Biochemist: How does a nanobody grip a site where greasy and aromatic side chains lie among many carboxylates? The target is a possible phage-associated Lhr family helicase from Pseudomonadota, perhaps one domain of it.

The target sequence is: MLSYHFTKTQDNDSGIIYISTEFQIVNVTYMAIFSDDKDTLLFLEQDPTIAEIIQHKKTHSIKFAVKEYIETGNEDLYASPLNHQFGKTEIKALKSHLEKLVYEHYLLFKPDCYVFVADRPSLARMYSKMCCNPSSFMSDFETVSNLGDQQDCFIIKTPTYTGGNNEKNDRR

The starting nanobody is: QLQLVESGGGLVQAGGSMRLSCAASGSISNYLMGWHRQAPGKQRELVAAIRNGKTYYDDSVKGRFTISRDNTKNTVYLQMNSLKVEDTAVYYCARIDFGFGIFDYWGQGTQVTVSS

Predicted structure:
């Protein structure tokens, strides 16, 4: 049984499919959103290291934001909620939610990789900390952290991901 | 709500140059800013994008167009050189959210017409 309810939305103008779900941390509701729109990822592919990983791969982007900010069109969509600070407990809870969301989305959609980009340096530092100690159920996933000139791009290779020399261990 | 206002469009002779401006009502620092264009009967396409000094250009404009920004004025520019008739389109400024177009902010567009 999946822990999260995923909602599918298609943008009529672009045809892009968005998969979203909600979760709570300390009475603040967040949305996580997955997208298969590769066009804006072309910017990221200008970095050769990123391109080597995601070029010709089925890639989904993932982001999360405070639900209220999405609904009201807040200019700073990824701002921390008012009256909340993200300390160690909140980071641990967020990590748990994001890992489970990625795992359950993978069970449904099986992309080769996931990409997430931090909109500010503090968020990049938070993502970097989260990627250091993956939960055991994520053991078949590989995270590549702090990519790009600003060290703000993070990629999760899923069990479906295949690459040249990375498959030498499949033999014997 | 963030507002983006394009200016600088108009009629230009093929081979000529034009500079588009996009004034933002709020901060654009650390965001991916881009120019899209839409010709009549065609889909909207990303032409150029910039974030933190790093740039992207569509192959059709590479070497002819230059995107830049002035964070002190919250303004993004598109310098268009060696213009061709096929560059004729409405040009839109956008704040682009990587892979999440439902969170993009768009300007009203400015018409660029290149005559032969």

Structural biologist: It has to cover nonpolar surface without stranding charged groups away from water. Every structure and binding effect we discuss is predicted by computation, not measured. Numbering runs sequentially along each chain, without an antibody scheme. Each candidate is built on and compared with the best design so far, the template.

Biochemist: What does F103->M in CDR3 do?

Structural biologist: The calculation is indifferent, so the template stays. Methionine keeps the ring's contact with target L77 but loses I33 and I70, and binder I102 loses its backbone hydrogen bond to target Y18. A flexible nonpolar side chain seems adequate here.

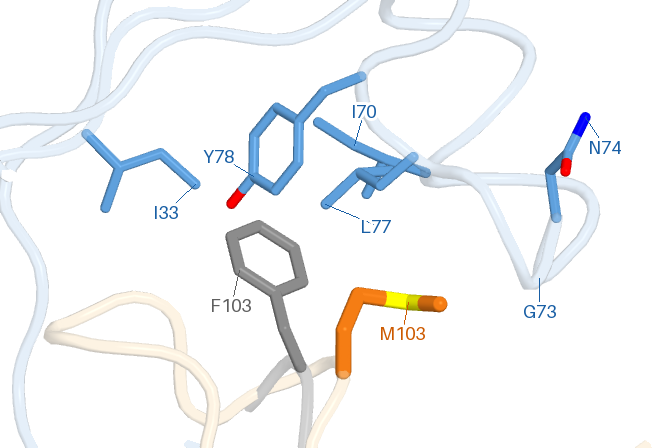
F103->M, with the old side chain gray, the new one orange, and target residues including I33, I70 and L77 blue. The close-ups each come from a single predicted structure, whose polar contacts are dashed; the text counts only contacts that most of the models share.

Biochemist: And Y31->L in CDR1?

Structural biologist: Predicted binding is about the same, and the replacement is not kept. The tyrosine only grazes target D76 and leucine finds no lasting partner, which suggests a peripheral position.

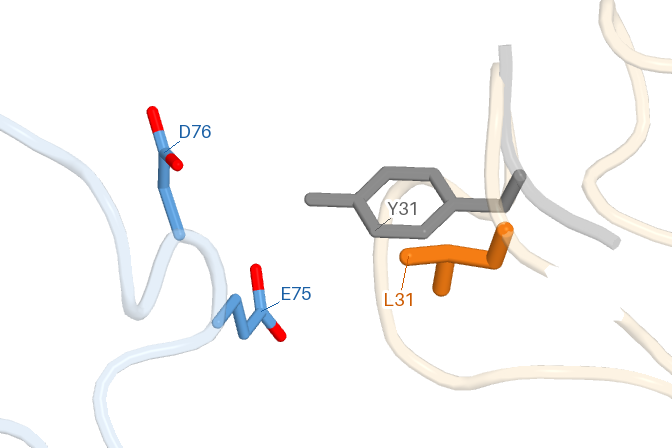
Y31->L with target E75 and D76.

Biochemist: What about D97->M + G101->E, both in CDR3?

Structural biologist: The pair is disfavored by the calculation. Methionine rests against target L77 and Y78 but gives up the aspartate's salt bridge to K63 and hydrogen bond to Y78. The glutamate touches target I16 while bringing negative charge near D11. Either replacement could be responsible.

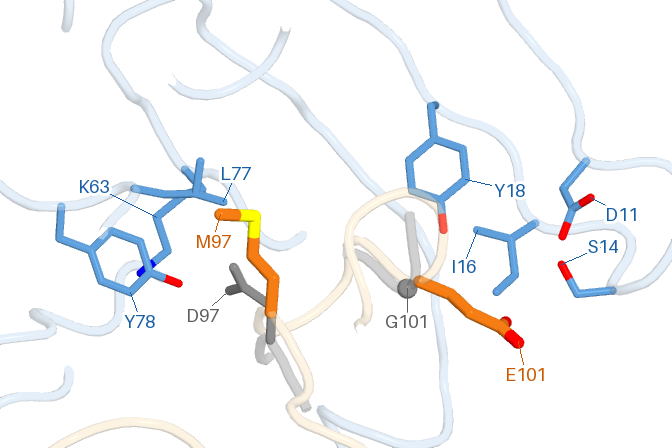
D97->M + G101->E with target D11, I16, K63 and Y78.

Biochemist: How does Y56->Q + F100->W fare, spanning CDR2 and CDR3?

Structural biologist: It is less likely to bind, by the model. In the template, binder Y56 lies against target L42, F43 and Q46, and binder F100 against target I33, F34, I62 and K63. The candidate cannot be placed reliably, so there are no new contacts to interpret.

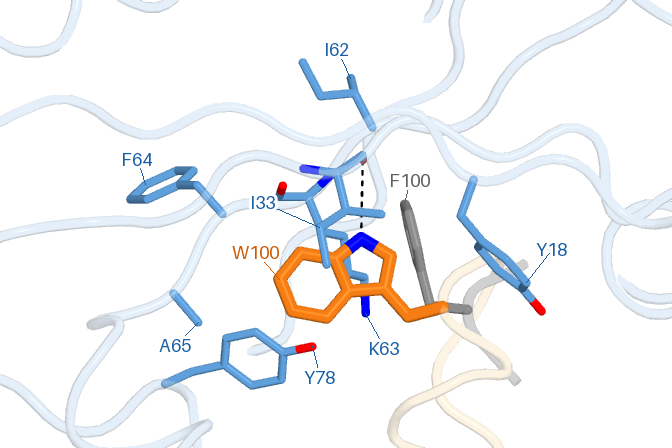
F100->W with target I33, I62 and K63.

Biochemist: And Y56->N alone?

Structural biologist: The modelled interface deteriorates. Asparagine still meets target F43 and Q46 but no longer reaches L42, and binder K54 loses touch with target Q46. A broad ring probably covers this helix better than a short amide.

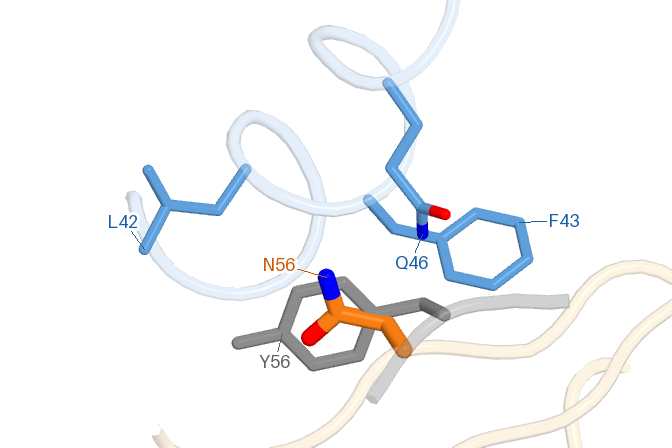
Y56->N with target L42, F43 and Q46.

Biochemist: What comes of N30->H + R51->A, in CDR1 and CDR2?

Structural biologist: That is expected to hurt. Binder position 30 only brushes target D119 either way. Alanine retains contact with target F43 but loses the arginine's salt bridge to D152, the likelier cause, although the pair does not isolate it.

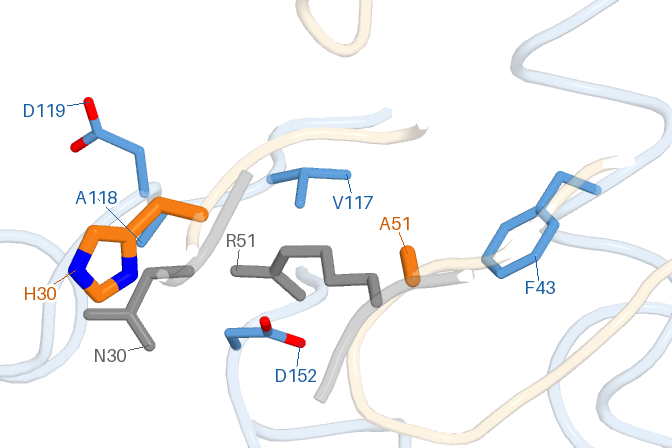
N30->H + R51->A with target F43, D119 and D152.

Biochemist: What about R51->Y + D97->E?

Structural biologist: This candidate is expected to be a weaker binder. Tyrosine stays against target F43, but a hydrogen bond replaces the salt bridge to D152. Glutamate, though still negative, loses the bridge to target K63 and only skims T40 and Y78. Both losses may contribute.

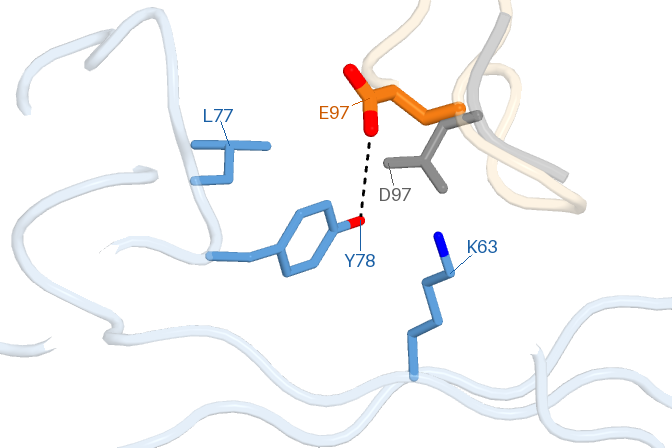
D97->E with target K63, L77 and Y78.

Biochemist: And R51->N by itself?

Structural biologist: The calculation disfavors it. Contact with target F43 survives, but the D152 salt bridge goes, and binder N52 parts from target Q150. This single replacement supports the inference that binder position 51 needs a long, positive side chain.

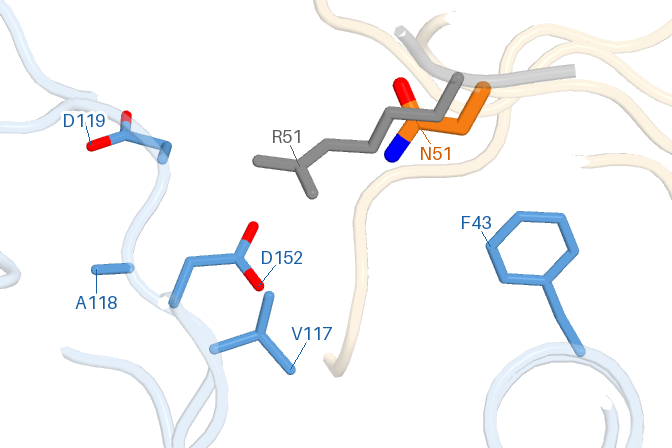
R51->N with target F43 and D152.

Biochemist: What does F100->L + I102->W do in CDR3?

Structural biologist: The modelled interface is about as good as before, and the template stands. Leucine keeps target I33 and K63 but drops F34 and I62, while tryptophan stays on target Y18 and adds M31 and I33. The effects may cancel, or both may be small.

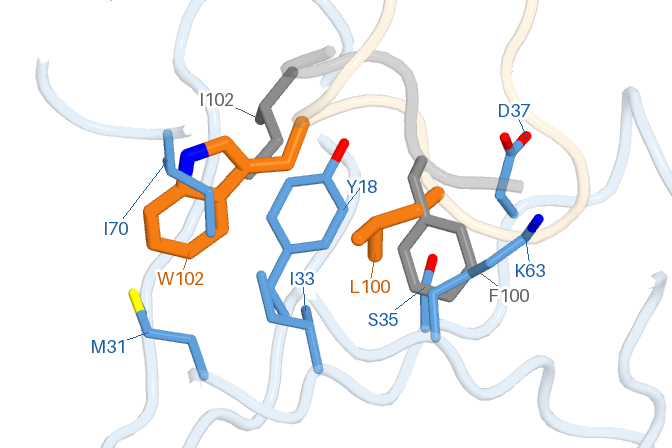
F100->L + I102->W with target Y18, M31, I33 and K63.

Biochemist: How about Y56->F + Y105->D, in CDR2 and CDR3?

Structural biologist: Together they are expected to hurt. Phenylalanine preserves the contacts with target L42, F43 and Q46, whereas aspartate loses the hydrogen bonds from binder Y105 to the backbone of target G73 and N74. That points toward Y105->D, without proving Y56->F harmless.

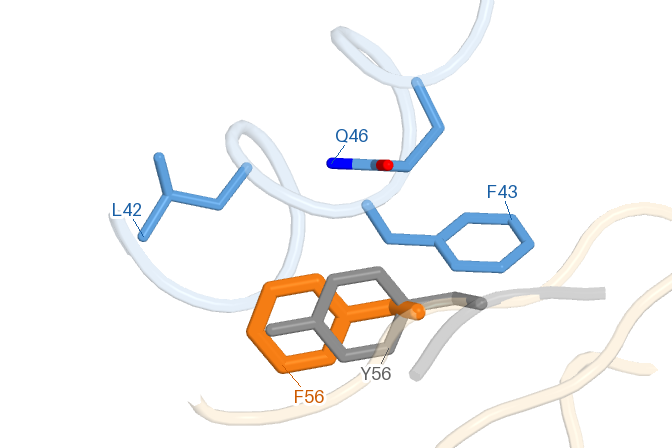
Y56->F with target L42, F43 and Q46.

Biochemist: And G26->R in CDR1?

Structural biologist: Binding is about equally likely, by the model, so glycine stays. Arginine turns a glancing contact with target E75 into a salt bridge. Such a pair may only just repay the cost of shedding water and ordering a long side chain.

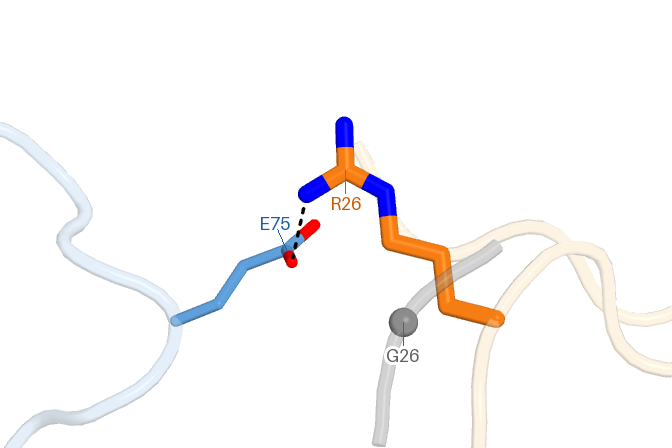
G26->R with target E75.

Biochemist: What happens with the charge reversal K54->D in CDR2?

Structural biologist: It is expected to make little difference, and is not carried forward. Aspartate keeps target F43, loses Q46 and the D47 salt bridge, and sits near the negative D149. New contacts from binder Y31 to target E75 and binder F98 to target K63 might compensate, but the tolerance is not clearly explained.

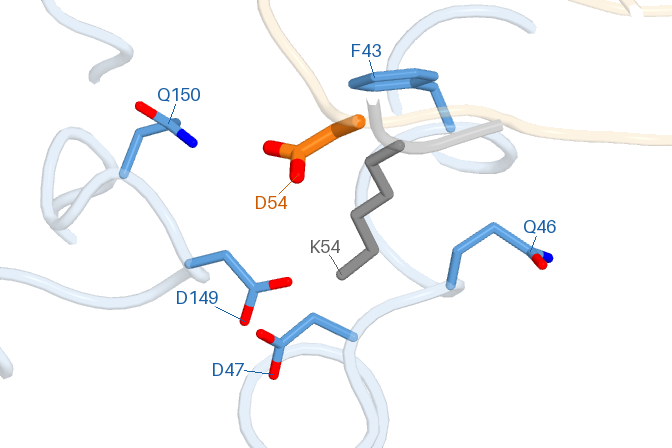
K54->D with target F43, Q46, D47 and D149.

Biochemist: What about K54->R + F98->M, in CDR2 and CDR3?

Structural biologist: The calculation strongly favors this candidate, which becomes the template. Arginine keeps the lysine's partners and adds a salt bridge to target D149 and a hydrogen bond to the Q46 backbone, as its broad guanidinium group allows. Methionine retains the ring's contacts with target F43, L44 and V117, adds T40, and hydrogen bonds through its backbone to K63. Binder L2 and R95 let go of target E75, while binder Q1 meets it. Neither replacement can take the credit alone.

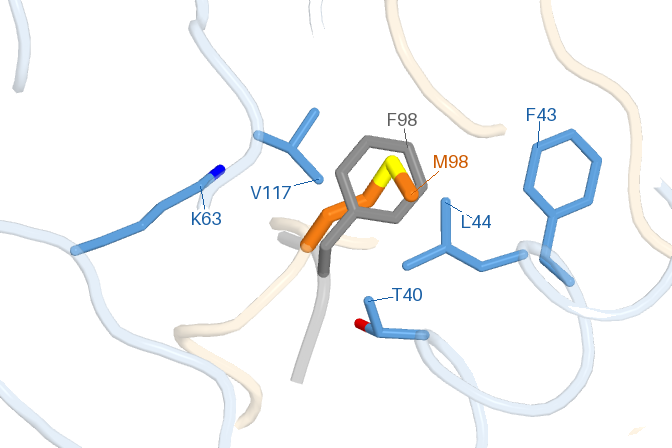
F98->M with target T40, F43, L44, K63 and V117.

Biochemist: And F100->M on that template?

Structural biologist: The modelled interface improves, making this the new template. Methionine keeps target I33 and K63 and trades F64 and Y78 for S35. The backbones of binder M100 and G101 now hydrogen bond to target D37, although binder I102 loses its backbone bond to target Y18. The flexible side chain plausibly lets the loop settle differently.

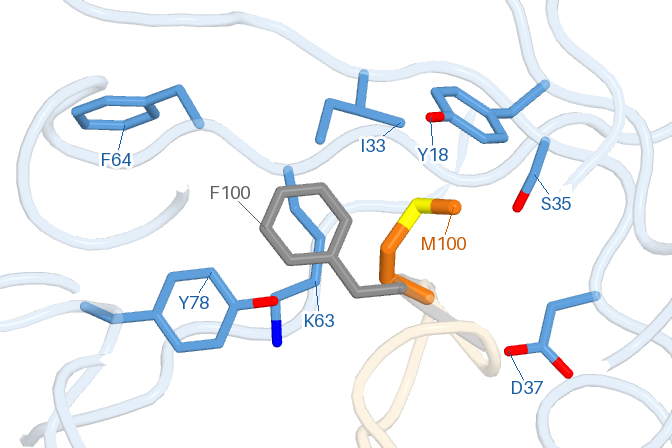
F100->M with target I33, S35, D37 and K63.

Biochemist: What does N52->H in CDR2 do?

Structural biologist: It is neither favored nor disfavored, so asparagine remains. Both side chains lean on target Q150, and the ring gains no further partner.

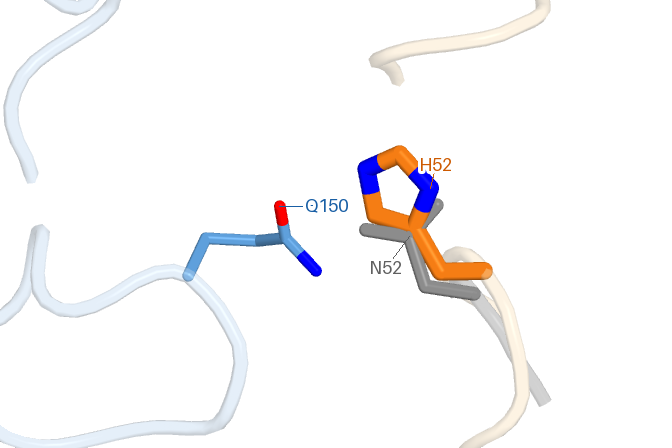
N52->H with target Q150.

Biochemist: How does N30->Y + D97->E fare?

Structural biologist: The model makes it less likely to bind. Tyrosine loses the asparagine's faint contact with target Q150. Glutamate keeps the hydrogen bond to target Y78 but again lacks the K63 salt bridge, suggesting that an extra methylene misplaces the charge. The pairing leaves that unproven.

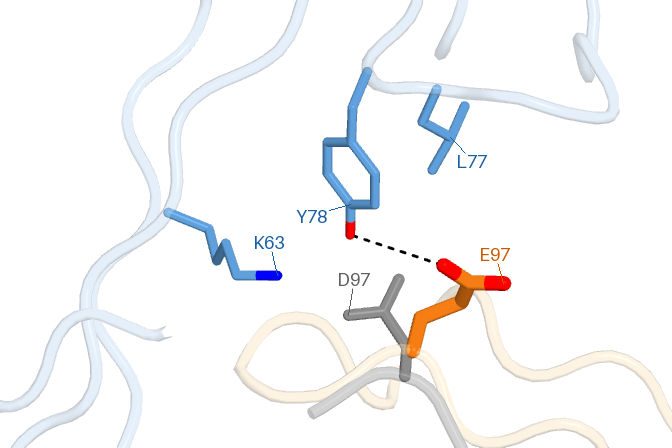
D97->E with target K63, L77 and Y78.

Biochemist: And L32->I + F103->Y, in CDR1 and CDR3?

Structural biologist: This is expected to be a much weaker binder. Isoleucine still touches target F43, but binder M98 no longer does. Tyrosine keeps target I70 while losing I33 and L77, and binder M100 loses target S35 and D37. Since methionine is tolerated at binder position 103, a hydroxyl in this nonpolar patch may be the trouble, though isoleucine's branching could also disturb the fit.

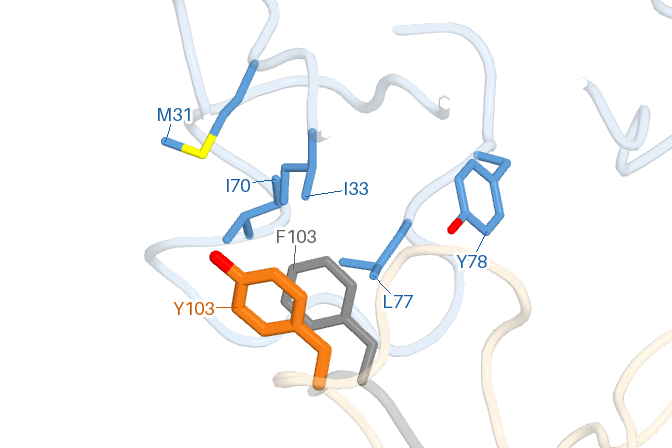
F103->Y with target I33, I70 and L77.

Biochemist: Which design comes out best overall?

Structural biologist: The one carrying K54->R + F98->M + F100->M. It is expected to be a much stronger binder than the starting nanobody, and its interface is predicted with confidence.

Its sequence is: QLQLVESGGGLVQAGGSMRLSCAASGSISNYLMGWHRQAPGKQRELVAAIRNGRTYYDDSVKGRFTISRDNTKNTVYLQMNSLKVEDTAVYYCARIDMGMGIFDYWGQGTQVTVSS

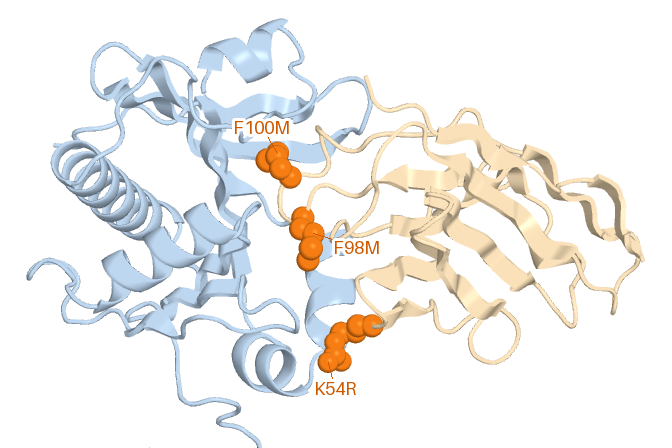
The whole final complex, with the target pale blue, the binder pale orange and the side chains from K54->R + F98->M + F100->M as orange spheres.

Biochemist: So what does this target want from a binder?

Structural biologist: The predictions favor nonpolar coverage bordered by well-placed charges. Around target F43, they favor a ring at binder position 56 and, as a pair, binder R54 and M98. Against the target strand bearing I33 and S35, they prefer methionine to phenylalanine at binder position 100, with the loop backbone bonding to target D37. Binder position 103 suits a nonpolar side chain that reaches target L77. The best-supported charge is binder R51 opposite target D152, followed by binder D97 opposite target K63, where the evidence comes only from paired replacements.

The predictions argue against a short amide at binder position 51 or 56 and, less certainly, against replacing D97, adding a hydroxyl at 103, or putting an acid at 101 or 105. An extra salt bridge is not enough in itself, as G26->R brings no predicted gain.